The starting design was a 94-residue helical minibinder, modelled against a polyketide cyclase from Phytohabitans. Its N-terminal loop lay along a target strand, and its helices gathered around the target's N-terminal tail.

Target sequence: MFGIPAAVPGNRARTGYDTGMEISDRYGFHAPSEVVFNNLTDPDRVYRWLPFGVRMQWRGPDRVRFVSPIGSTECQVDRVVEEKRMTVRTLKPPYVEGTARVEDDPAGGSRVHVAVNAEGVNLDPENVRTVLDETMHHLCGDVDDNFNTS

Starting binder: DEFDLGRLSDEQLERAFEFYKERQDSPAAGFIRDLVDQASEDDPERARRVFDRFEERQRRESGSPEELRRLDRFSEQFRRFRARLEEELRRREQ

Predicted starting complex, target first:
Amino acid sequence: MFGIPAAVPGNRARTGYDTGMEISDRYGFHAPSEVVFNNLTDPDRVYRWLPFGVRMQWRGPDRVRFVSPIGSTECQVDRVVEEKRMTVRTLKPPYVEGTARVEDDPAGGSRVHVAVNAEGVNLDPENVRTVLDETMHHLCGDVDDNFNTS
Amino acid sequence: DEFDLGRLSDEQLERAFEFYKERQDSPAAGFIRDLVDQASEDDPERARRVFDRFEERQRRESGSPEELRRLDRFSEQFRRFRARLEEELRRREQ
Repeated sequence: MFGIPAAVPGNRARTGYDTGMEISDRYGFHAPSEVVFNNLTDPDRVYRWLPFGVRMQWRGPDRVRFVSPIGSTECQVDRVVEEKRMTVRTLKPPYVEGTARVEDDPAGGSRVHVAVNAEGVNLDPENVRTVLDETMHHLCGDVDDNFNTS
Repeated sequence: DEFDLGRLSDEQLERAFEFYKERQDSPAAGFIRDLVDQASEDDPERARRVFDRFEERQRRESGSPEELRRLDRFSEQFRRFRARLEEELRRREQ
């Protein structure tokens, strides 16, 4: 259903000047952190787990274009392999930044810590979290398939 | 067609209407609805014109009475949303 602009107390009073949306979460994986990071960052594997018809096109060593049914956007990608960290950020306003860091879990497997920050957009964090959860679910399935068959 | 989260083009907004109509139970539906709602609040008359263009195209491309009934239900949802939005905007100016 379309939103109810007058029925949501306080959340809709802003004039589009809301500058902040932040979420963070953790996702557990069965595979070691190196395997998960390789799947997360491998340009030849990313198409396998991106949801909602999203595709990725490399535009340079640290530049990607995400293409979706609604439109596309170009992003900068920064990788710090020693820390198993990847950051993706939009090149134009509104600025959106996603960071993923992968670490081994002492109990076995690994964990991915994800943070998403956005400025200059009025997005419900819960709706963004729903998309993130689906995306990580797809990644988890792809990692399990690759890890179990290699 | 560069995707600007704060400022969809008319064509992108049309595609957002189509995505939402076809996939209301998708995990992405809430996010897409946020984009549509933001565009509608920013410029309600523009959102109406884009929706009318979307609706006209959908009727032209429809191949069945079932598709037309679904489009009519979706259009009624949008008209109800616009009516509530217009009422809220009037209240804010009083």

All structures and binding outcomes here were predicted by computer, and none was measured.

Binder Asp1 and Phe3 made backbone hydrogen bonds with target Ser72, while binder Arg15 and Ile32 met target Ile70. Binder Phe17, Tyr20, Arg33, Val36, Phe74, Gln77, Phe78 and Phe81 surrounded target Phe2, and binder Gly30 and Asp34 hydrogen-bonded to target Asn127. Each step began from the incumbent, the best design so far, and every replacement was in the binder.

Step 1 put tryptophan in place of Pro27, a loop residue resting on target Phe52 and Glu134. Tryptophan versus the incumbent, in predicted binding: a large advantage to the incumbent. The new ring reached target Pro51, Val131 and Glu134, so contact was not lacking. Proline's rigidity may have mattered for the entry to helix 2.

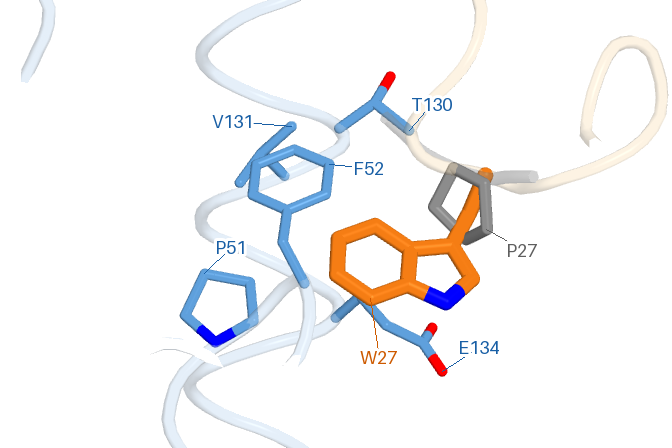
Tryptophan in place of Pro27 near target Pro51, Phe52, Val131 and Glu134, with the old side chain gray, the new one orange and target residues blue. Each close-up shows one of several predicted models, with close polar atoms joined by dashes; a bond that most other predictions lack is treated as absent in the text.

Step 2 put arginine in place of Asp37, which hydrogen-bonded from helix 2 to the backbone of target Gly3. Predicted binding after the replacement was about the same. Arginine found no lasting partner, and binder Tyr20 and Arg33 lost their bonds to target Met1, suggesting some slack around the tail.

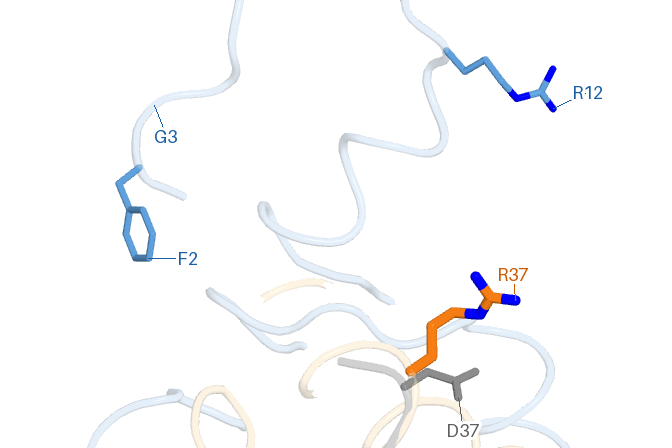
Arginine in place of Asp37, with target Phe2, Gly3 and Arg12.

Step 3 combined proline in place of Asp1, valine in place of Glu41 and alanine in place of Leu85. Asp1 had paired with target Ser72, Glu41 had grazed target Pro5, and Leu85 had packed against that proline. In terms of binding the target, the variant was predicted to be inferior to the incumbent. Pro1 lost the backbone bond, and neither Val41 nor Ala85 held the target. Either the frayed pairing or the lost cover over Pro5 could have been responsible.

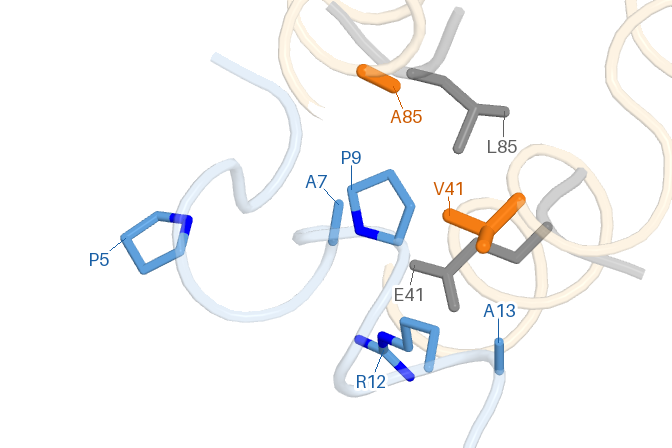
Valine in place of Glu41 and alanine in place of Leu85, with target Pro5, Ala7, Pro9 and Arg12.

Step 4 put leucine in place of Asp1, the partner of target Ser72, and serine in place of Arg84, which lay against target Ile4 from helix 4. In computed binding, the advantage went to the incumbent. Ser84 touched target Pro5 instead, and Leu1 only brushed Ser72. As with proline at position 1, the backbone bond vanished along with binder Arg15's bond to target Ile70, though neither replacement of Asp1 was tested alone.

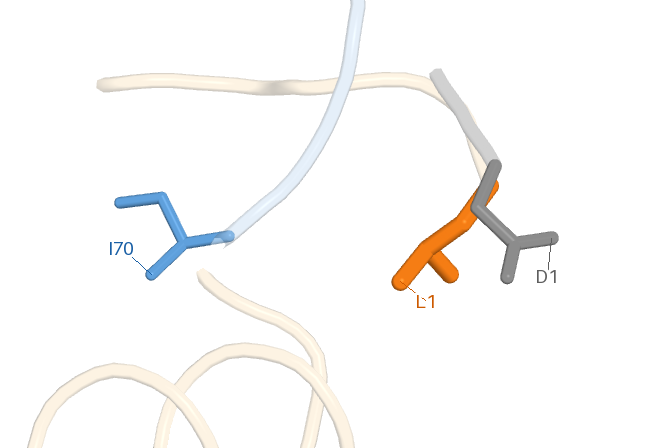
Leucine in place of Asp1, with target Ile70.

Step 5 put methionine in place of both Gln12, which lay on target Ile70, and Phe78, which lay on target Phe2. Binding afterward was predicted to be essentially unchanged. The pose shifted, Met12 skimmed target Ile70 and Gly71, and Met78 made no stable contact. Binder Arg15 lost its backbone partners, but new packing against target Thr73 and Leu123 may have compensated.

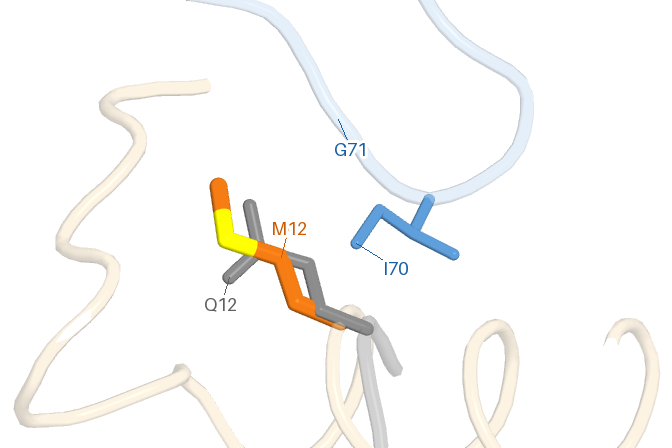
Methionine in place of Gln12, with target Ile70 and Gly71.

Step 6 introduced isoleucine in place of Tyr20, leucine in place of Glu41 and tryptophan in place of Phe74. Tyr20 had hydrogen-bonded to target Met1, both aromatics had packed against target Phe2, and Glu41 had grazed target Pro5. As a binder, the variant was expected to be inferior to the incumbent. No new side chain held the target, the pose moved, and binder Arg33 let go of Met1 and Phe2. The pocket for the tail had probably been disrupted.

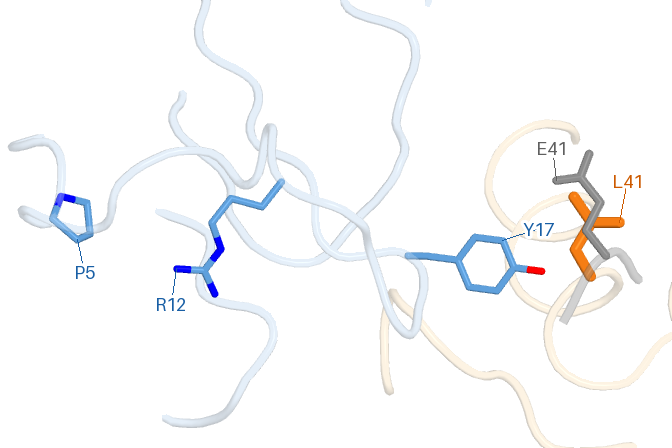
Leucine in place of Glu41, with target Pro5, Arg12 and Tyr17.

Step 7 put tryptophan in place of Phe17, which touched target Phe2, and leucine in place of Gln77, which touched target Met1 and Phe2. This pair versus the incumbent, in modelled binding: advantage to the incumbent. Trp17 made no steady contact, Leu77 kept only Phe2, and binder Tyr20 and Arg33 loosened on Met1. The pocket appeared to depend on shape as well as hydrophobicity.

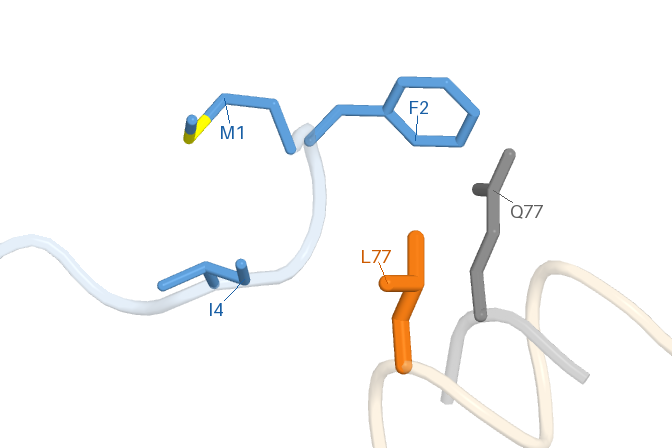
Leucine in place of Gln77, with target Met1, Phe2 and Ile4.

Step 8 put glutamate in place of Arg15, which hydrogen-bonded from helix 1 to the backbone of target Pro69 and Ile70, and methionine in place of Phe78, beside target Phe2. Predicted binding was much weaker. Glu15 still touched Ile70, but the pose shifted, and binder Met78 and Tyr20 were off the tail. Since Met78 had been tolerated in step 5, suspicion fell on glutamate, which cannot donate to backbone carbonyls and may repel them. That earlier step also lost Arg15's bonds, so their absence alone was not the explanation.

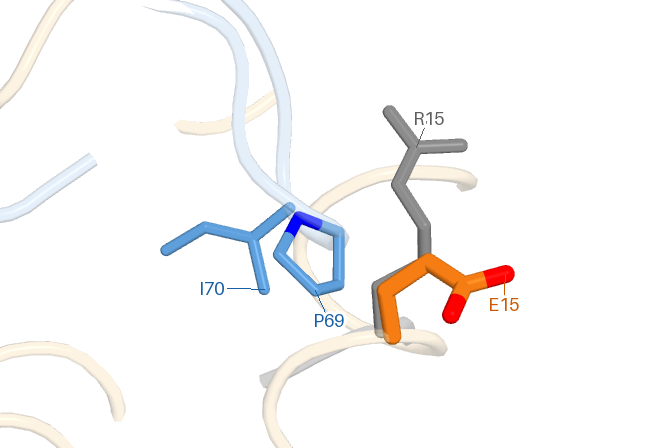
Glutamate in place of Arg15, with target Pro69 and Ile70.

Step 9 put asparagine in place of Asp4, a loop residue lightly touching target Pro93 and Pro94. For binding the target, the replacement was predicted to make the design superior to the incumbent. Asn4 hydrogen-bonded to the backbone of Pro93, plausibly because an amide can donate to a carbonyl where a carboxylate cannot. This variant became the incumbent.

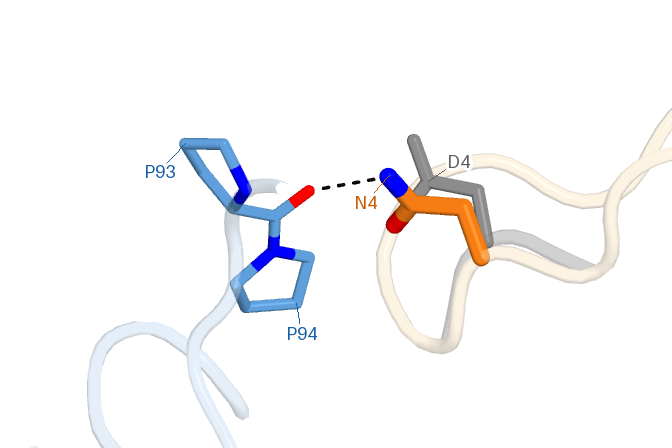
Asparagine in place of Asp4, with target Pro93 and Pro94.

Step 10 put lysine in place of Glu2, then hydrogen-bonded to target Thr73 and Glu74, and isoleucine in place of Tyr20, which held target Met1 and Phe2. Predicted binding gave a large advantage to the incumbent. The variant could not be placed on the target with confidence, leaving no contacts to interpret. A positive charge near target Arg65 and Lys92 might have hurt, but Ile20 had also figured in the setback of step 6.

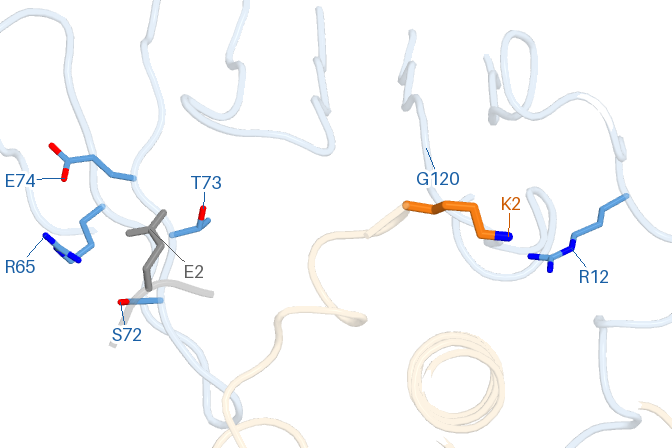
Lysine in place of Glu2, laid onto the earlier design's pose, with target Arg65, Ser72, Thr73 and Glu74.

Step 11 brought leucine in place of Phe3, methionine in place of Ala28 and leucine in place of Phe31. Phe3 had lain along target Ile70 to Thr73, Ala28 against target Phe52, and Phe31 against target Leu123 and Val131. Computed binding after these replacements was stronger. Leu3 kept the Ser72 pairing, Met28 reached target Pro51 and Val131, and Leu31 settled against target Asn127, Val128 and Val131. Binder Phe19 and Arg23 gained target Pro69 and Phe52, respectively, although Asn4 lost its bond. Flexible aliphatic chains may have fitted this surface better, but the contributions could not be separated. All three were carried forward.

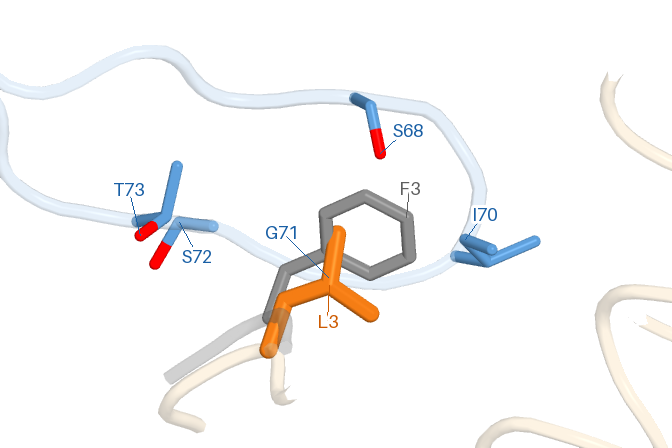
Leucine in place of Phe3, with target Ile70, Gly71, Ser72 and Thr73.

Step 12 put phenylalanine in place of Leu8 and leucine in place of both Asp37 and Arg92. The old residues had only skimmed the target, at Ile70, at Phe2 and Gly3, and along Pro5 to Asn11, respectively. In binding terms, the variant was predicted to fall below the incumbent. Phe8 packed against Ile70, but neither leucine engaged, and the pose shifted. The ring may have displaced binder Arg15, which lost its hold on Ile70.

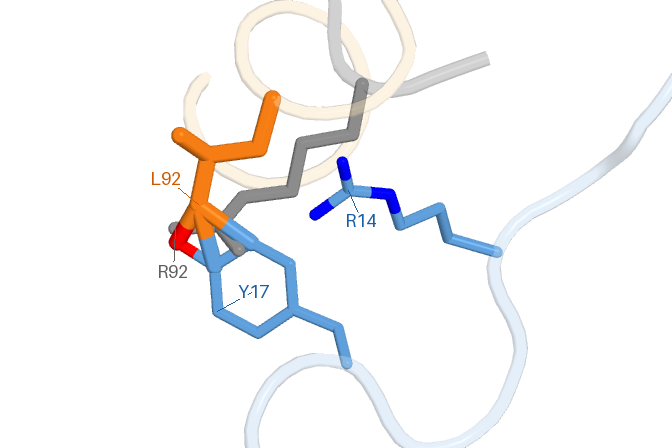
Leucine in place of Arg92, the old binder laid onto the new pose, with target Arg14 and Tyr17.

Step 13 put isoleucine in place of Leu5, a loop residue against target Val121. Isoleucine versus the incumbent, in predicted binding: a tie. Ile5 added target Pro94, while binder Glu2 lost its salt bridge to target Arg65. Either aliphatic shape seemed to suit this nonpolar spot.

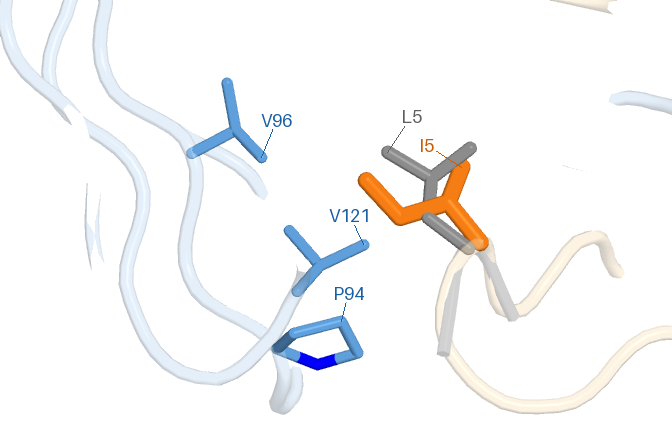
Isoleucine in place of Leu5, with target Pro94, Val96 and Val121.

Step 14 put tryptophan in place of both Asn4 and Gln12, and methionine in place of Arg23. Asn4 had brushed target Pro93 and Pro94, Gln12 had brushed target Ile70 and Gly71, and Arg23 had rested on target Phe52. Modelled binding was weaker afterward. Trp4 lay on target Thr73 and Glu74, Trp12 bonded to Ile70, and Met23 kept Phe52. However, the pose shifted, and binder Asp1 and Leu3 lost contacts with target Ser72, so the bulky rings may have pried the loop from the strand.

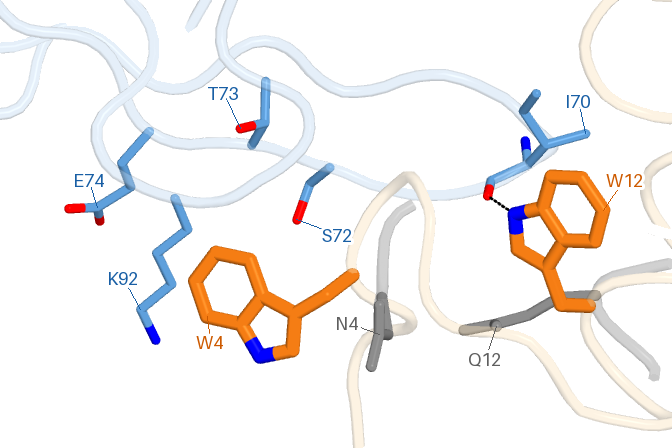
Tryptophan in place of Asn4 and Gln12, the old binder laid onto the new pose, with target Ile70, Ser72, Thr73 and Glu74.

Step 15 paired isoleucine in place of Leu5, on target Val121, with asparagine in place of Gly6, which lightly touched target Pro94 and Gly120. For binding the target, the pair was expected to make the design superior to the incumbent. Ile5 packed against target Pro94, Val121 and Leu123, and Asn6 hydrogen-bonded to the backbone of Gly120. Since isoleucine alone had tied, the gain probably came from asparagine, by itself or by helping seat its neighbor. Both entered the incumbent.

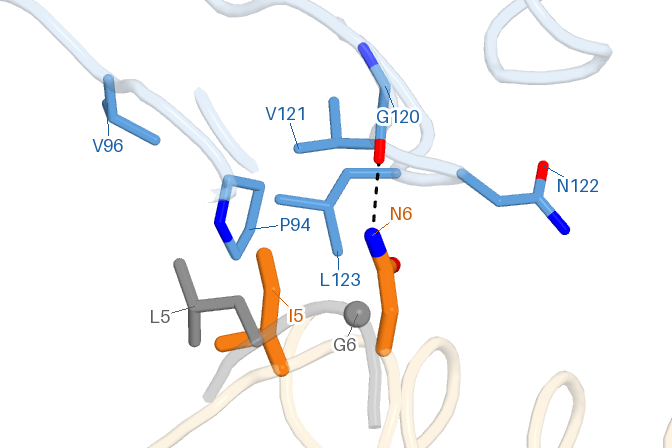
Isoleucine in place of Leu5 and asparagine in place of Gly6, with target Pro94, Gly120, Val121 and Leu123.

Step 16 put arginine in place of Glu41, a helix 2 residue by then without a stable target contact. In predicted binding, variant and incumbent tied. Arg41 reached target Ile4, a contact perhaps too peripheral to matter.

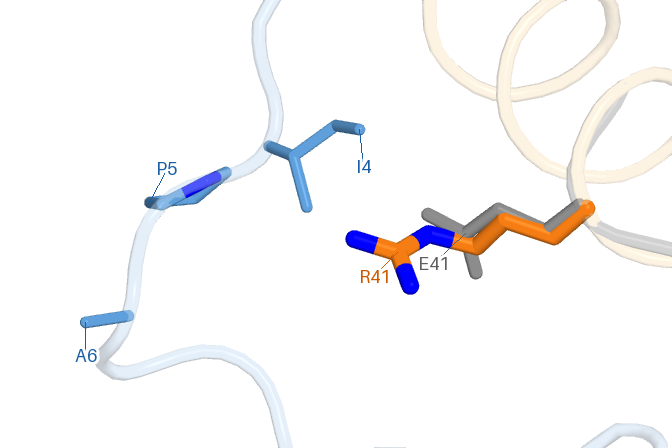
Arginine in place of Glu41, with target Ile4, Pro5 and Ala6.

Step 17 put asparagine in place of Arg7 and alanine in place of Ser62, both loop residues clear of the target. Computed binding stayed about the same. The new residues did not engage either, which likely explained the indifference.

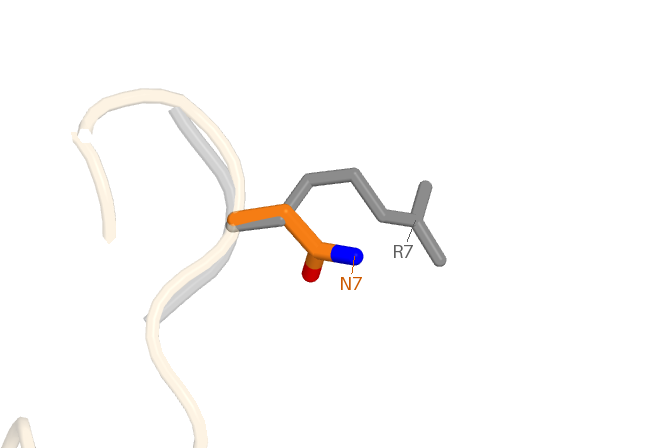
Asparagine in place of Arg7, with no target residue close enough to draw.

Step 18 put glutamine in place of Glu2, which now only grazed target Ser72, Thr73 and Lys92. In binding the target, the variant was predicted to be on par with the incumbent. Gln2 made the same light contacts, suggesting that the negative charge was dispensable.

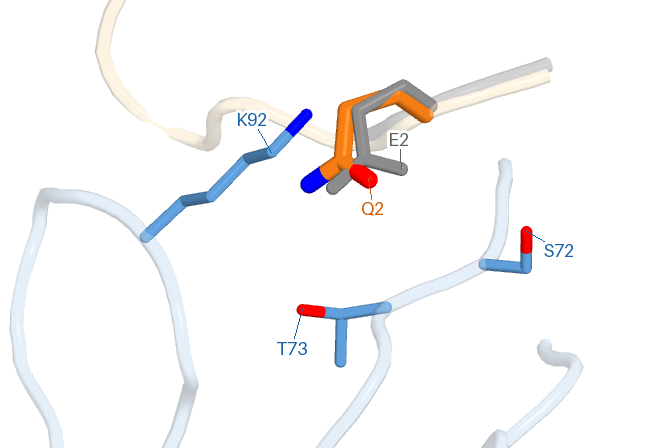
Glutamine in place of Glu2, with target Ser72, Thr73 and Lys92.

The best design was the one from step 15, carrying Leu3, Asn4, Ile5, Asn6, Met28 and Leu31. Its interface was modelled with confidence, and its predicted binding was far stronger than the starting design's.

Final binder: DELNINRLSDEQLERAFEFYKERQDSPMAGLIRDLVDQASEDDPERARRVFDRFEERQRRESGSPEELRRLDRFSEQFRRFRARLEEELRRREQ

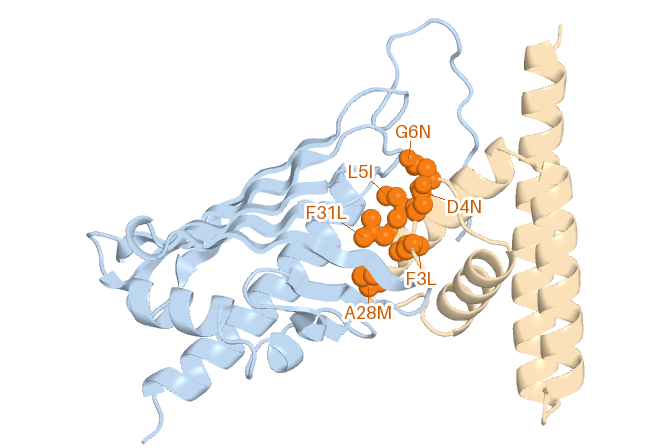
The final complex, with the target pale blue, the binder pale orange and side chains that differ from the start as orange spheres.

The predictions favored a binder whose Asp1 and Leu3 paired backbones with target Ser72, followed by an aliphatic residue at position 5 against target Pro94, Val121 and Leu123. Small amides suited positions 4 and 6, near the target backbone at Pro93 and Gly120. Binder Arg15 supplied a donor at target Ile70, and Pro27 led into helix 2. There, methionine at 28 and leucine at 31 covered target Pro51, Val54, Val128 and Val131, while Gly30 and Asp34 bonded to target Asn127. The target's Met1 and Phe2 were best held in the largely aromatic pocket of binder Tyr20, Arg33, Val36, Phe74, Gln77, Phe78 and Phe81, with Leu85 over target Pro5.

The predictions disfavored tryptophan at binder position 27 and, on the less certain evidence of combined replacements, an acid at 15, lysine at 2, loss of Asp1 or Tyr20, and larger rings in the tail pocket or along the N-terminal loop. Added contact was no benefit in itself, especially when it unsettled the contacts already there.